Researcher: How does a small helical binder grip a site where aromatic and aliphatic side chains lie beside polar groups and an arginine? The site belongs to a head completion/stabilization protein from an uncultured Desulfobacter species.

The target sequence is: MSFTGFSDQIDSQTVVGNTSFYPEINLSAFQASYRLPGEYREDMLIDRLKLAITWANGELADWQAEKAAEGIMNIGDILPDDLPAWGNPLVLLYLRAVSCKAKAFLLADYATMLRKSDAQSDAMEADETAGRWHRMASDAINQIQGKTNIHAEAL

The starting binder, a 90-residue minibinder, is: FSFEEMLEYVLFNAFNAKTEEQKLEALRMAREVVKMLVEAYKNASEEEQEKMQDDVNFAQYVIDTLFELFEEPLYQKKIKEIEDILKEVQ

The predicted pose of the binder on its target:
């Protein structure tokens, strides 16, 4: 039976805040897009998203300062000459960087839980998978700072 | 960008949409991504189409989520139009 599972107040309310330059991260959107093993407490998800945001914003600090010197106060205002019909590539890449990083943190947490339950082989696999998500996050950050698809200086 | 990445971006925009303008923009983005997916699927070999089933399934998941997020009849009608486009390859 189809129904709106999102009343005005409940399912879409939880966001992880950010600076004015970067978008906030909706917790439900993260969960819907990034499938996670097992059950995670909400406060744990929020914490790992905060760590991921802190990491991403730190990596981009010099880049953001350059954009601010040009008068740009929001990443979404950086529009490439060839803006795709589906949306803004820089905003996509930022959301990807944060989400991949948060998933990497959560997979490492999961690996720790697996070791406590004597599932060593599964724990090693979760750690290796986390490594891949860390790399994807770093790749997205690198693309924001100077990749051809976006041409970060295209204002 | 992969269809998975573009569909994830659609979901982020949909969940963050608060104003009518933002909701309509999320639906416009969804329509564009679904159109691109359907065109790519139709031009793909049978072997490639088999590999694209995950993208088609994820697109349907995104559409189902949009139905849940945007309850007003105007949005429901637009989401149905997007779903009809996807049905061309289901």
């Amino acid at each position: 039976m189809s129904f709106t599972g999102f009343s005005d107040q409940i399912d879409s309310q939880t966001v992880v805040g950010n600076t004015s330059f970067y978008p906030e991260i909706n917790l439900s959107a993260f969960q819907a897009s990034y499938r996670l093993p097992g059950e995670y407490r909400e406060d744990m998800l929020i914490d790992r998203l905060k760590l991921a945001i802190t990491w991403a914003n730190g990596e981009l600090a010099d880049w953001q300062a350059e954009k601010a010197a040009e008068g740009i106060m929001n990443i979404g205002d950086i529009l490439p000459d060839d803006l795709p019909a589906w949306g803004n590539p820089l905003v996509l890449l930022y959301l990807r960087a944060v989400s991949c990083k948060a998933k990497a943190f959560l997979l490492a947490d999961y690996a720790t839980m697996l070791r406590k339950s004597d599932a060593q082989s599964d724990a090693m696999e979760a750690d290796e998978t986390a490594g891949r998500w860390h790399r994807m996050a770093s790749d997205a950050i690198n693309q924001i700072q100077g990749k051809t698809n976006i041409h970060a200086e295209a204002l | 960008f992969s269809f998975e990445e573009m569909l994830e971006y659609v979901l982020f925009n949909a969940f963050n949409a608060k104003t009518e303008e933002q909701k309509l923009e999320a639906l416009r983005m969804a329509r564009e991504v679904v159109k691109m997916l359907v065109e790519a699927y139709k031009n793909a070999s049978e072997e490639e189409q088999e590999k694209m089933q995950d993208d088609v399934n994820f697109a349907q998941y995104v559409i189902d989520t949009l139905f849940e997020l945007f309850e007003e009849p105007l949005y429901q009608k637009k989401i149905k139009e997007i779903e009809d486009i996807l049905k061309e390859v289901q």

Modeller: Mostly through its first helix, which runs from target W86 and L92 across to A29 and S33. Every structure and binding outcome here is computed, with nothing measured.

Researcher: What's the verdict on the binder substitutions Y9R, M36G and E68Q together?

Modeller: Unfavorable: predicted binding is far weaker. In helix 1, Y9 lies against target W86, G87, V91, L92 and L95, while M36 in helix 2 also touches W86. Losing both nonpolar side chains is a plausible cause, but the variant has no reliable placement to inspect. The starting design remains the baseline.

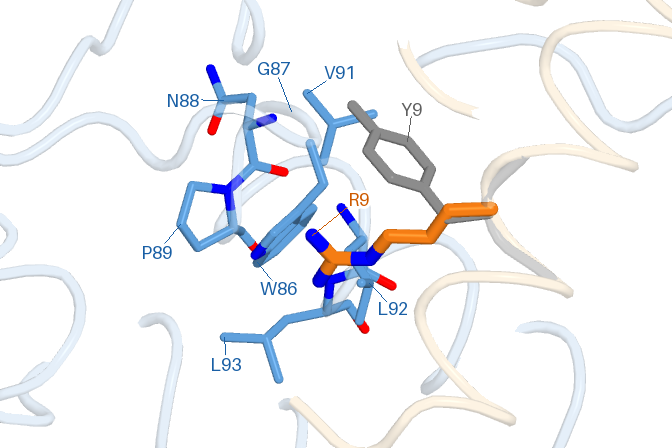
Y9R, overlaid on the earlier pose near target W86, V91 and L92, with the old side chain gray, the new one orange and target residues blue. Each close-up shows one of several predicted models, with close polar atoms joined by dashes; the text follows the consensus of the predictions, so the two can differ.

Researcher: Would E8Q be a step backward?

Modeller: No, a predicted step forward, and the new baseline. Q8 gives up the salt bridge to target R96, keeps the hydrogen bond to Y34 and adds one to the backbone of S33. An amide can donate hydrogen bonds where a carboxylate cannot, which may suit this spot.

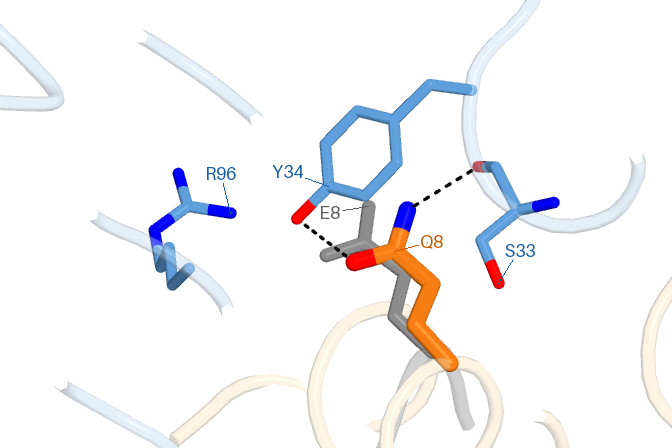
E8Q beside target S33, Y34 and R96.

Researcher: If I drop the variant with E5M, M6K and E68K, do I miss a better binder?

Modeller: Yes, it is predicted to bind better, so it becomes the baseline. M5 trades a salt bridge with target R96 for packing against both R96 and L92. K6 still lies on target W86, and K68 in helix 3 reaches target I10. The added nonpolar contact may help, but the credit is shared.

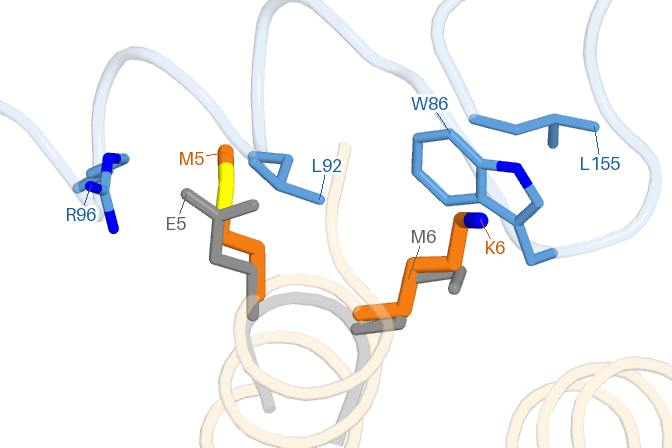
E5M and M6K with target W86, L92 and R96.

Researcher: What's the verdict on Q8L, E32K and E71R?

Modeller: Much weaker predicted binding, so the baseline stands. L8 touches target S33 but cannot make the glutamine's hydrogen bonds to S33 and Y34. K32 still meets target A85, and R71 finds no lasting contact. The lost hydrogen bonds are the likeliest cause, though the charge reversals could contribute.

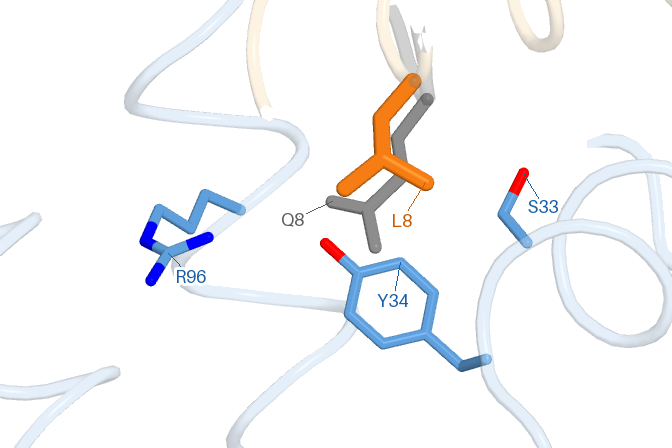
Q8L near target S33, Y34 and R96.

Researcher: Would E71K alone set the binder back?

Modeller: No, the prediction stands still, and so does the baseline. Neither side chain at this loop position holds on to the target, which suggests that position 71 mattered little in the previous variant.

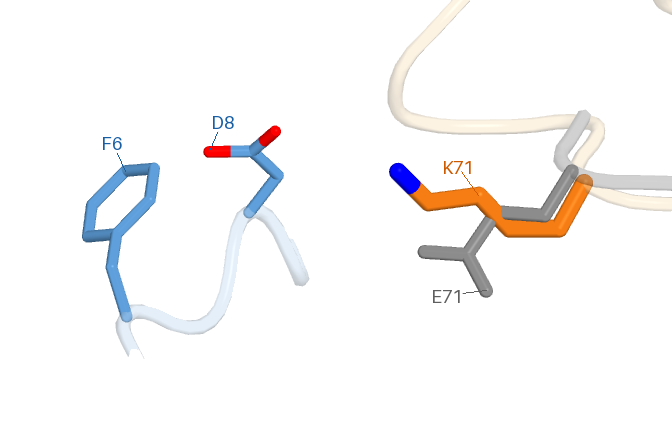
E71K with target F6 and D8.

Researcher: Would skipping Y9Q mean missing an improvement?

Modeller: No, leave it out; predicted binding declines. Y9 spans the nonpolar patch from target W86 to L95 and hydrogen-bonds to the backbone of N88. Q9 retains only L92, presumably being too slim and polar to replace the ring.

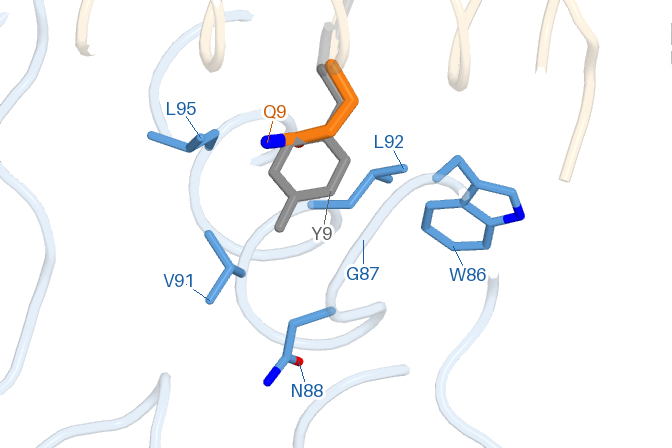
Y9Q among target W86, N88, V91, L92 and L95.

Researcher: How does K6A fare?

Modeller: Far worse in the prediction, and it is not kept. Alanine no longer reaches target W86 and only grazes L92. Binder F1 also loses target P89, L92 and L93, so lysine's long hydrocarbon stem may help seat this whole end of the helix.

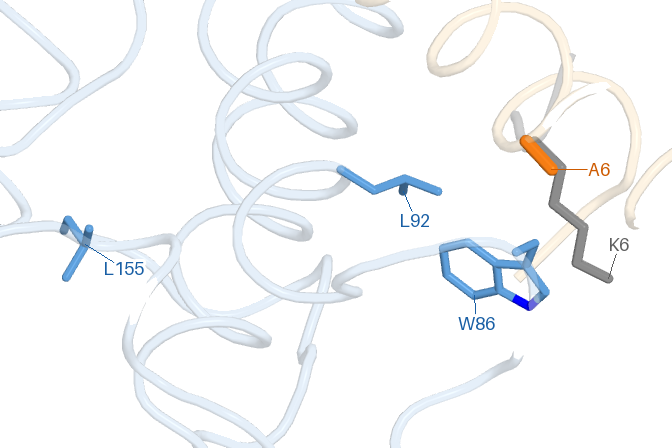
K6A beside target W86 and L92.

Researcher: Are F12M, F15V and K68I together a step backward?

Modeller: Yes, modelled binding worsens, and the baseline stays. M12 loses target F30 and L95, V15 loses N26 and A32, and I68 only brushes I10. New hydrogen bonds to target S33 and R96 appear, while binder Y9 loses its bond to N88. Removing the rings probably costs packing, though no single substitution can be blamed.

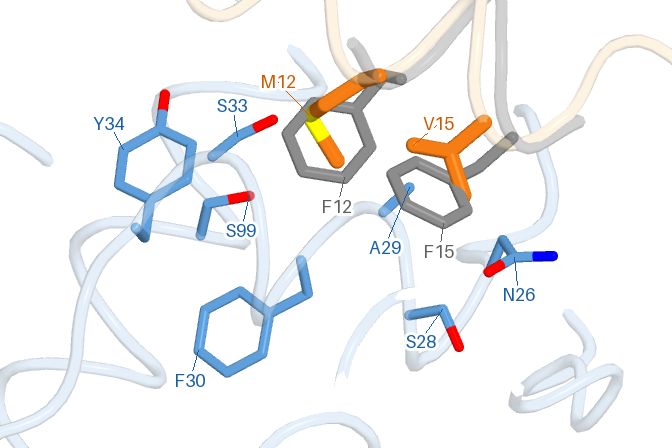
F12M and F15V near target N26, A29, F30 and S33.

Researcher: Would I miss a gain by dropping Y61I?

Modeller: No, predicted binding is about the same, so Y61 stays. Isoleucine loses this helix 3 contact with target A32, as does binder F15, while binder K18 gains a salt bridge to target E24. The tyrosine looks dispensable.

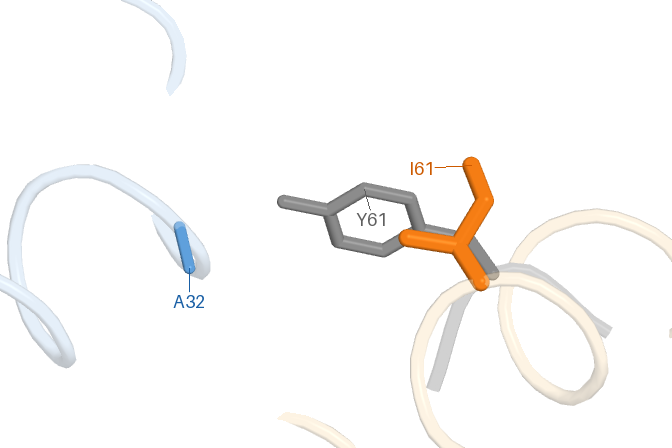
Y61I beside target A32.

Researcher: What's the verdict on K18E?

Modeller: Indifferent: no real predicted change, and the baseline holds. In the baseline, this loop lysine hardly reaches target E24, and glutamate makes no persistent contact, so there seems little to lose.

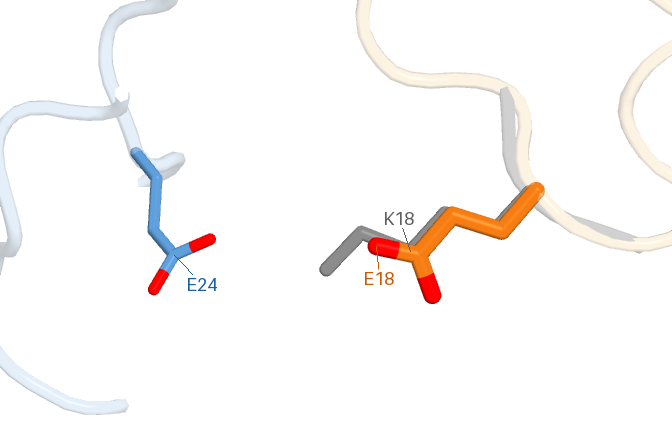
K18E near target E24.

Researcher: Would K6R be a step backward?

Modeller: No, it is predicted to hold level, and K6 is retained. Arginine also rests on target W86, which binder V33 now touches too. Methionine, lysine and arginine all reach that ring where alanine cannot, suggesting that length is what counts.

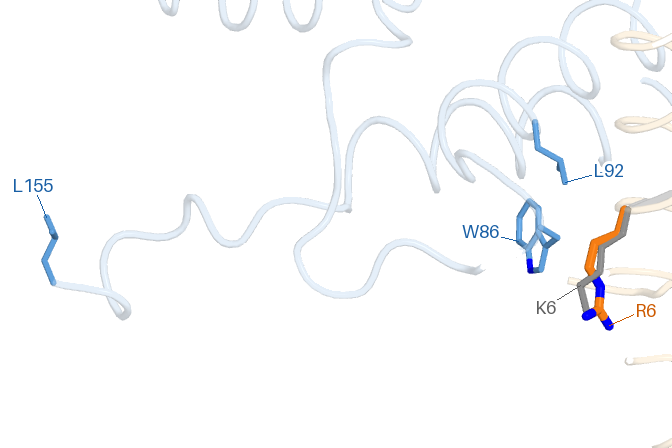
K6R with target W86 and L92.

Researcher: Suppose I pass over Y9F, L11N and N16S as a set. Do I miss a better binder?

Modeller: Yes, predicted binding improves, and this becomes the baseline. F9 keeps the tyrosine's packing without its hydrogen bond to target N88. N11 replaces leucine's packing on target A32 and S33 with a hydrogen bond to S33, and S16 only skims N26. A polar partner may suit that serine, but the substitutions are not separated.

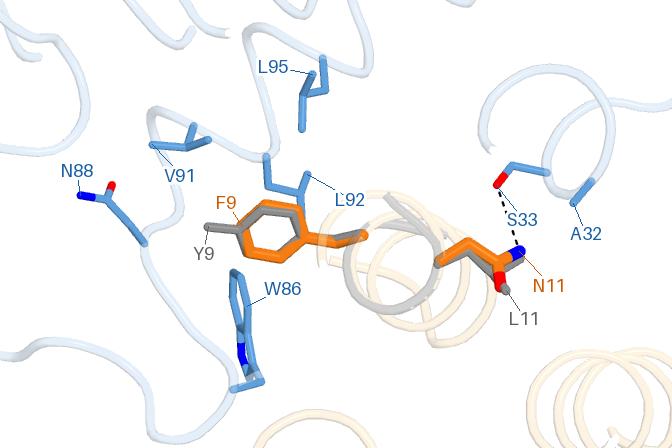
Y9F and L11N with target S33, W86, N88 and L95.

Researcher: What's the verdict on F12L?

Modeller: Unfavorable: weaker predicted binding, so F12 stays. Leucine keeps target A29 and L95 but misses F30, as methionine did. Being hydrophobic seems insufficient without the ring's reach.

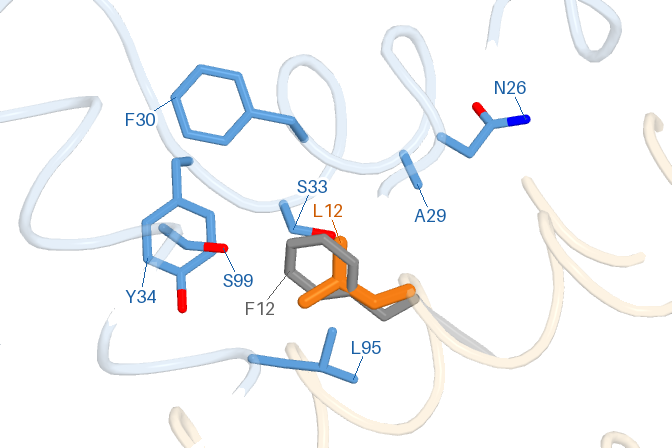
F12L among target A29, F30 and L95.

Researcher: Would Q8E, F9Y and N11L, which restore the starting residues, be a step backward?

Modeller: Yes, computed binding worsens, and the baseline is unchanged. E8 recovers the salt bridge to target R96 and Y9 the hydrogen bond to N88, but positions 8 and 11 both lose their hydrogen bonds to S33. Together with E8Q, this suggests that serine is the more valuable partner.

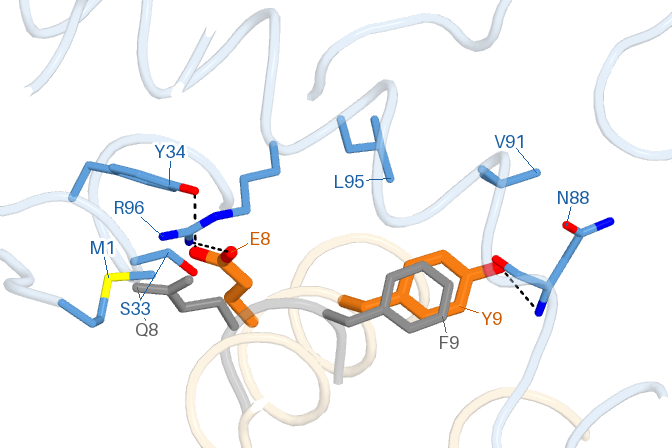
F9Y and Q8E with target S33, Y34, N88 and R96.

Researcher: Is an improvement lost if I drop R28Y?

Modeller: No, it is expected to bind about equally, so R28 stays. In helix 2, a hydrogen bond to the backbone of target A85 gives way to packing on that residue, and binder V33 picks up target W86. Either arrangement seems acceptable.

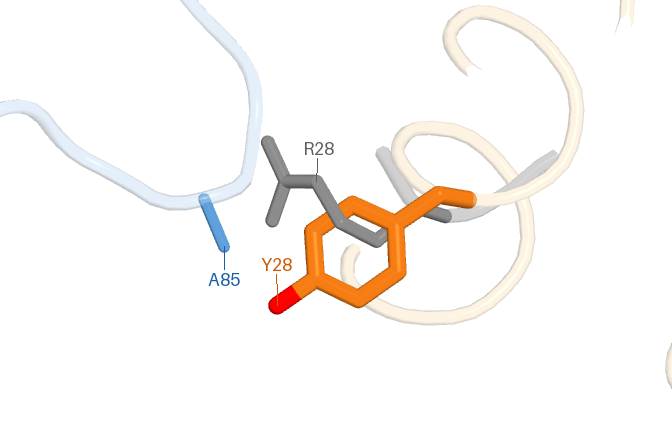
R28Y beside target A85.

Researcher: What's the verdict on M5Q, F9R and M36D?

Modeller: Weaker predicted binding, so none is kept. Q5 holds target R96 but loses L92, R9 keeps only L92 and L95, and D36 leaves W86. All three put polar groups by a nonpolar surface, probably to their joint cost.

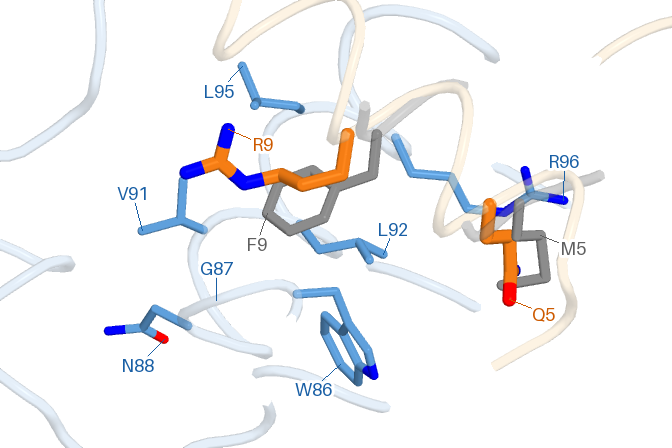
F9R and M5Q near target W86, V91, L92 and R96.

Researcher: Which design comes out best, and what does this target want?

Modeller: The best carries E5M, M6K, E8Q, Y9F, L11N, N16S and E68K. It is predicted to bind far better than the start, with a confidently modelled interface.

Its sequence is: FSFEMKLQFVNFNAFSAKTEEQKLEALRMAREVVKMLVEAYKNASEEEQEKMQDDVNFAQYVIDTLFKLFEEPLYQKKIKEIEDILKEVQ

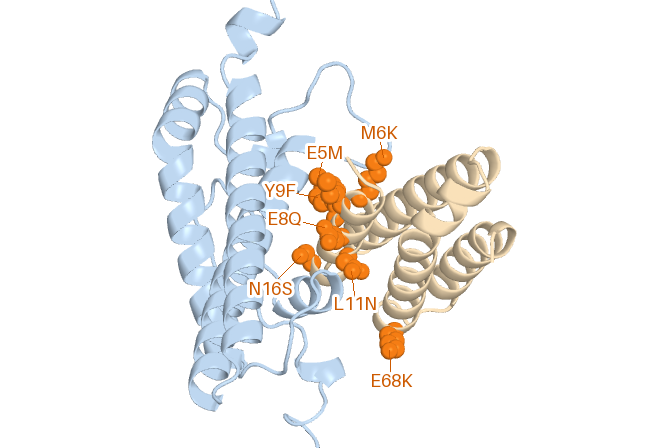
The final complex, with the target pale blue, the binder pale orange and side chains that differ from the start as orange spheres.

Modeller: The predictions favor an interface carried by helix 1, with an aromatic ring at binder position 9 over target W86, V91, L92 and L95, and phenylalanine at 12 reaching target F30. They favor a long side chain at 6 against target W86, and glutamine at 8 hydrogen-bonding to target S33 and Y34.

Binder M5, N11, F15 and M36 belong to the favored interface too, though their evidence comes only from combined substitutions. Binder F1, never varied, adds nonpolar packing, while positions 18, 28, 61 and 71 tolerate the replacements tried.

The predictions argue against shortening position 6, making 9 polar, removing the ring at 12, or giving up hydrogen bonds to target S33 for a salt bridge to R96.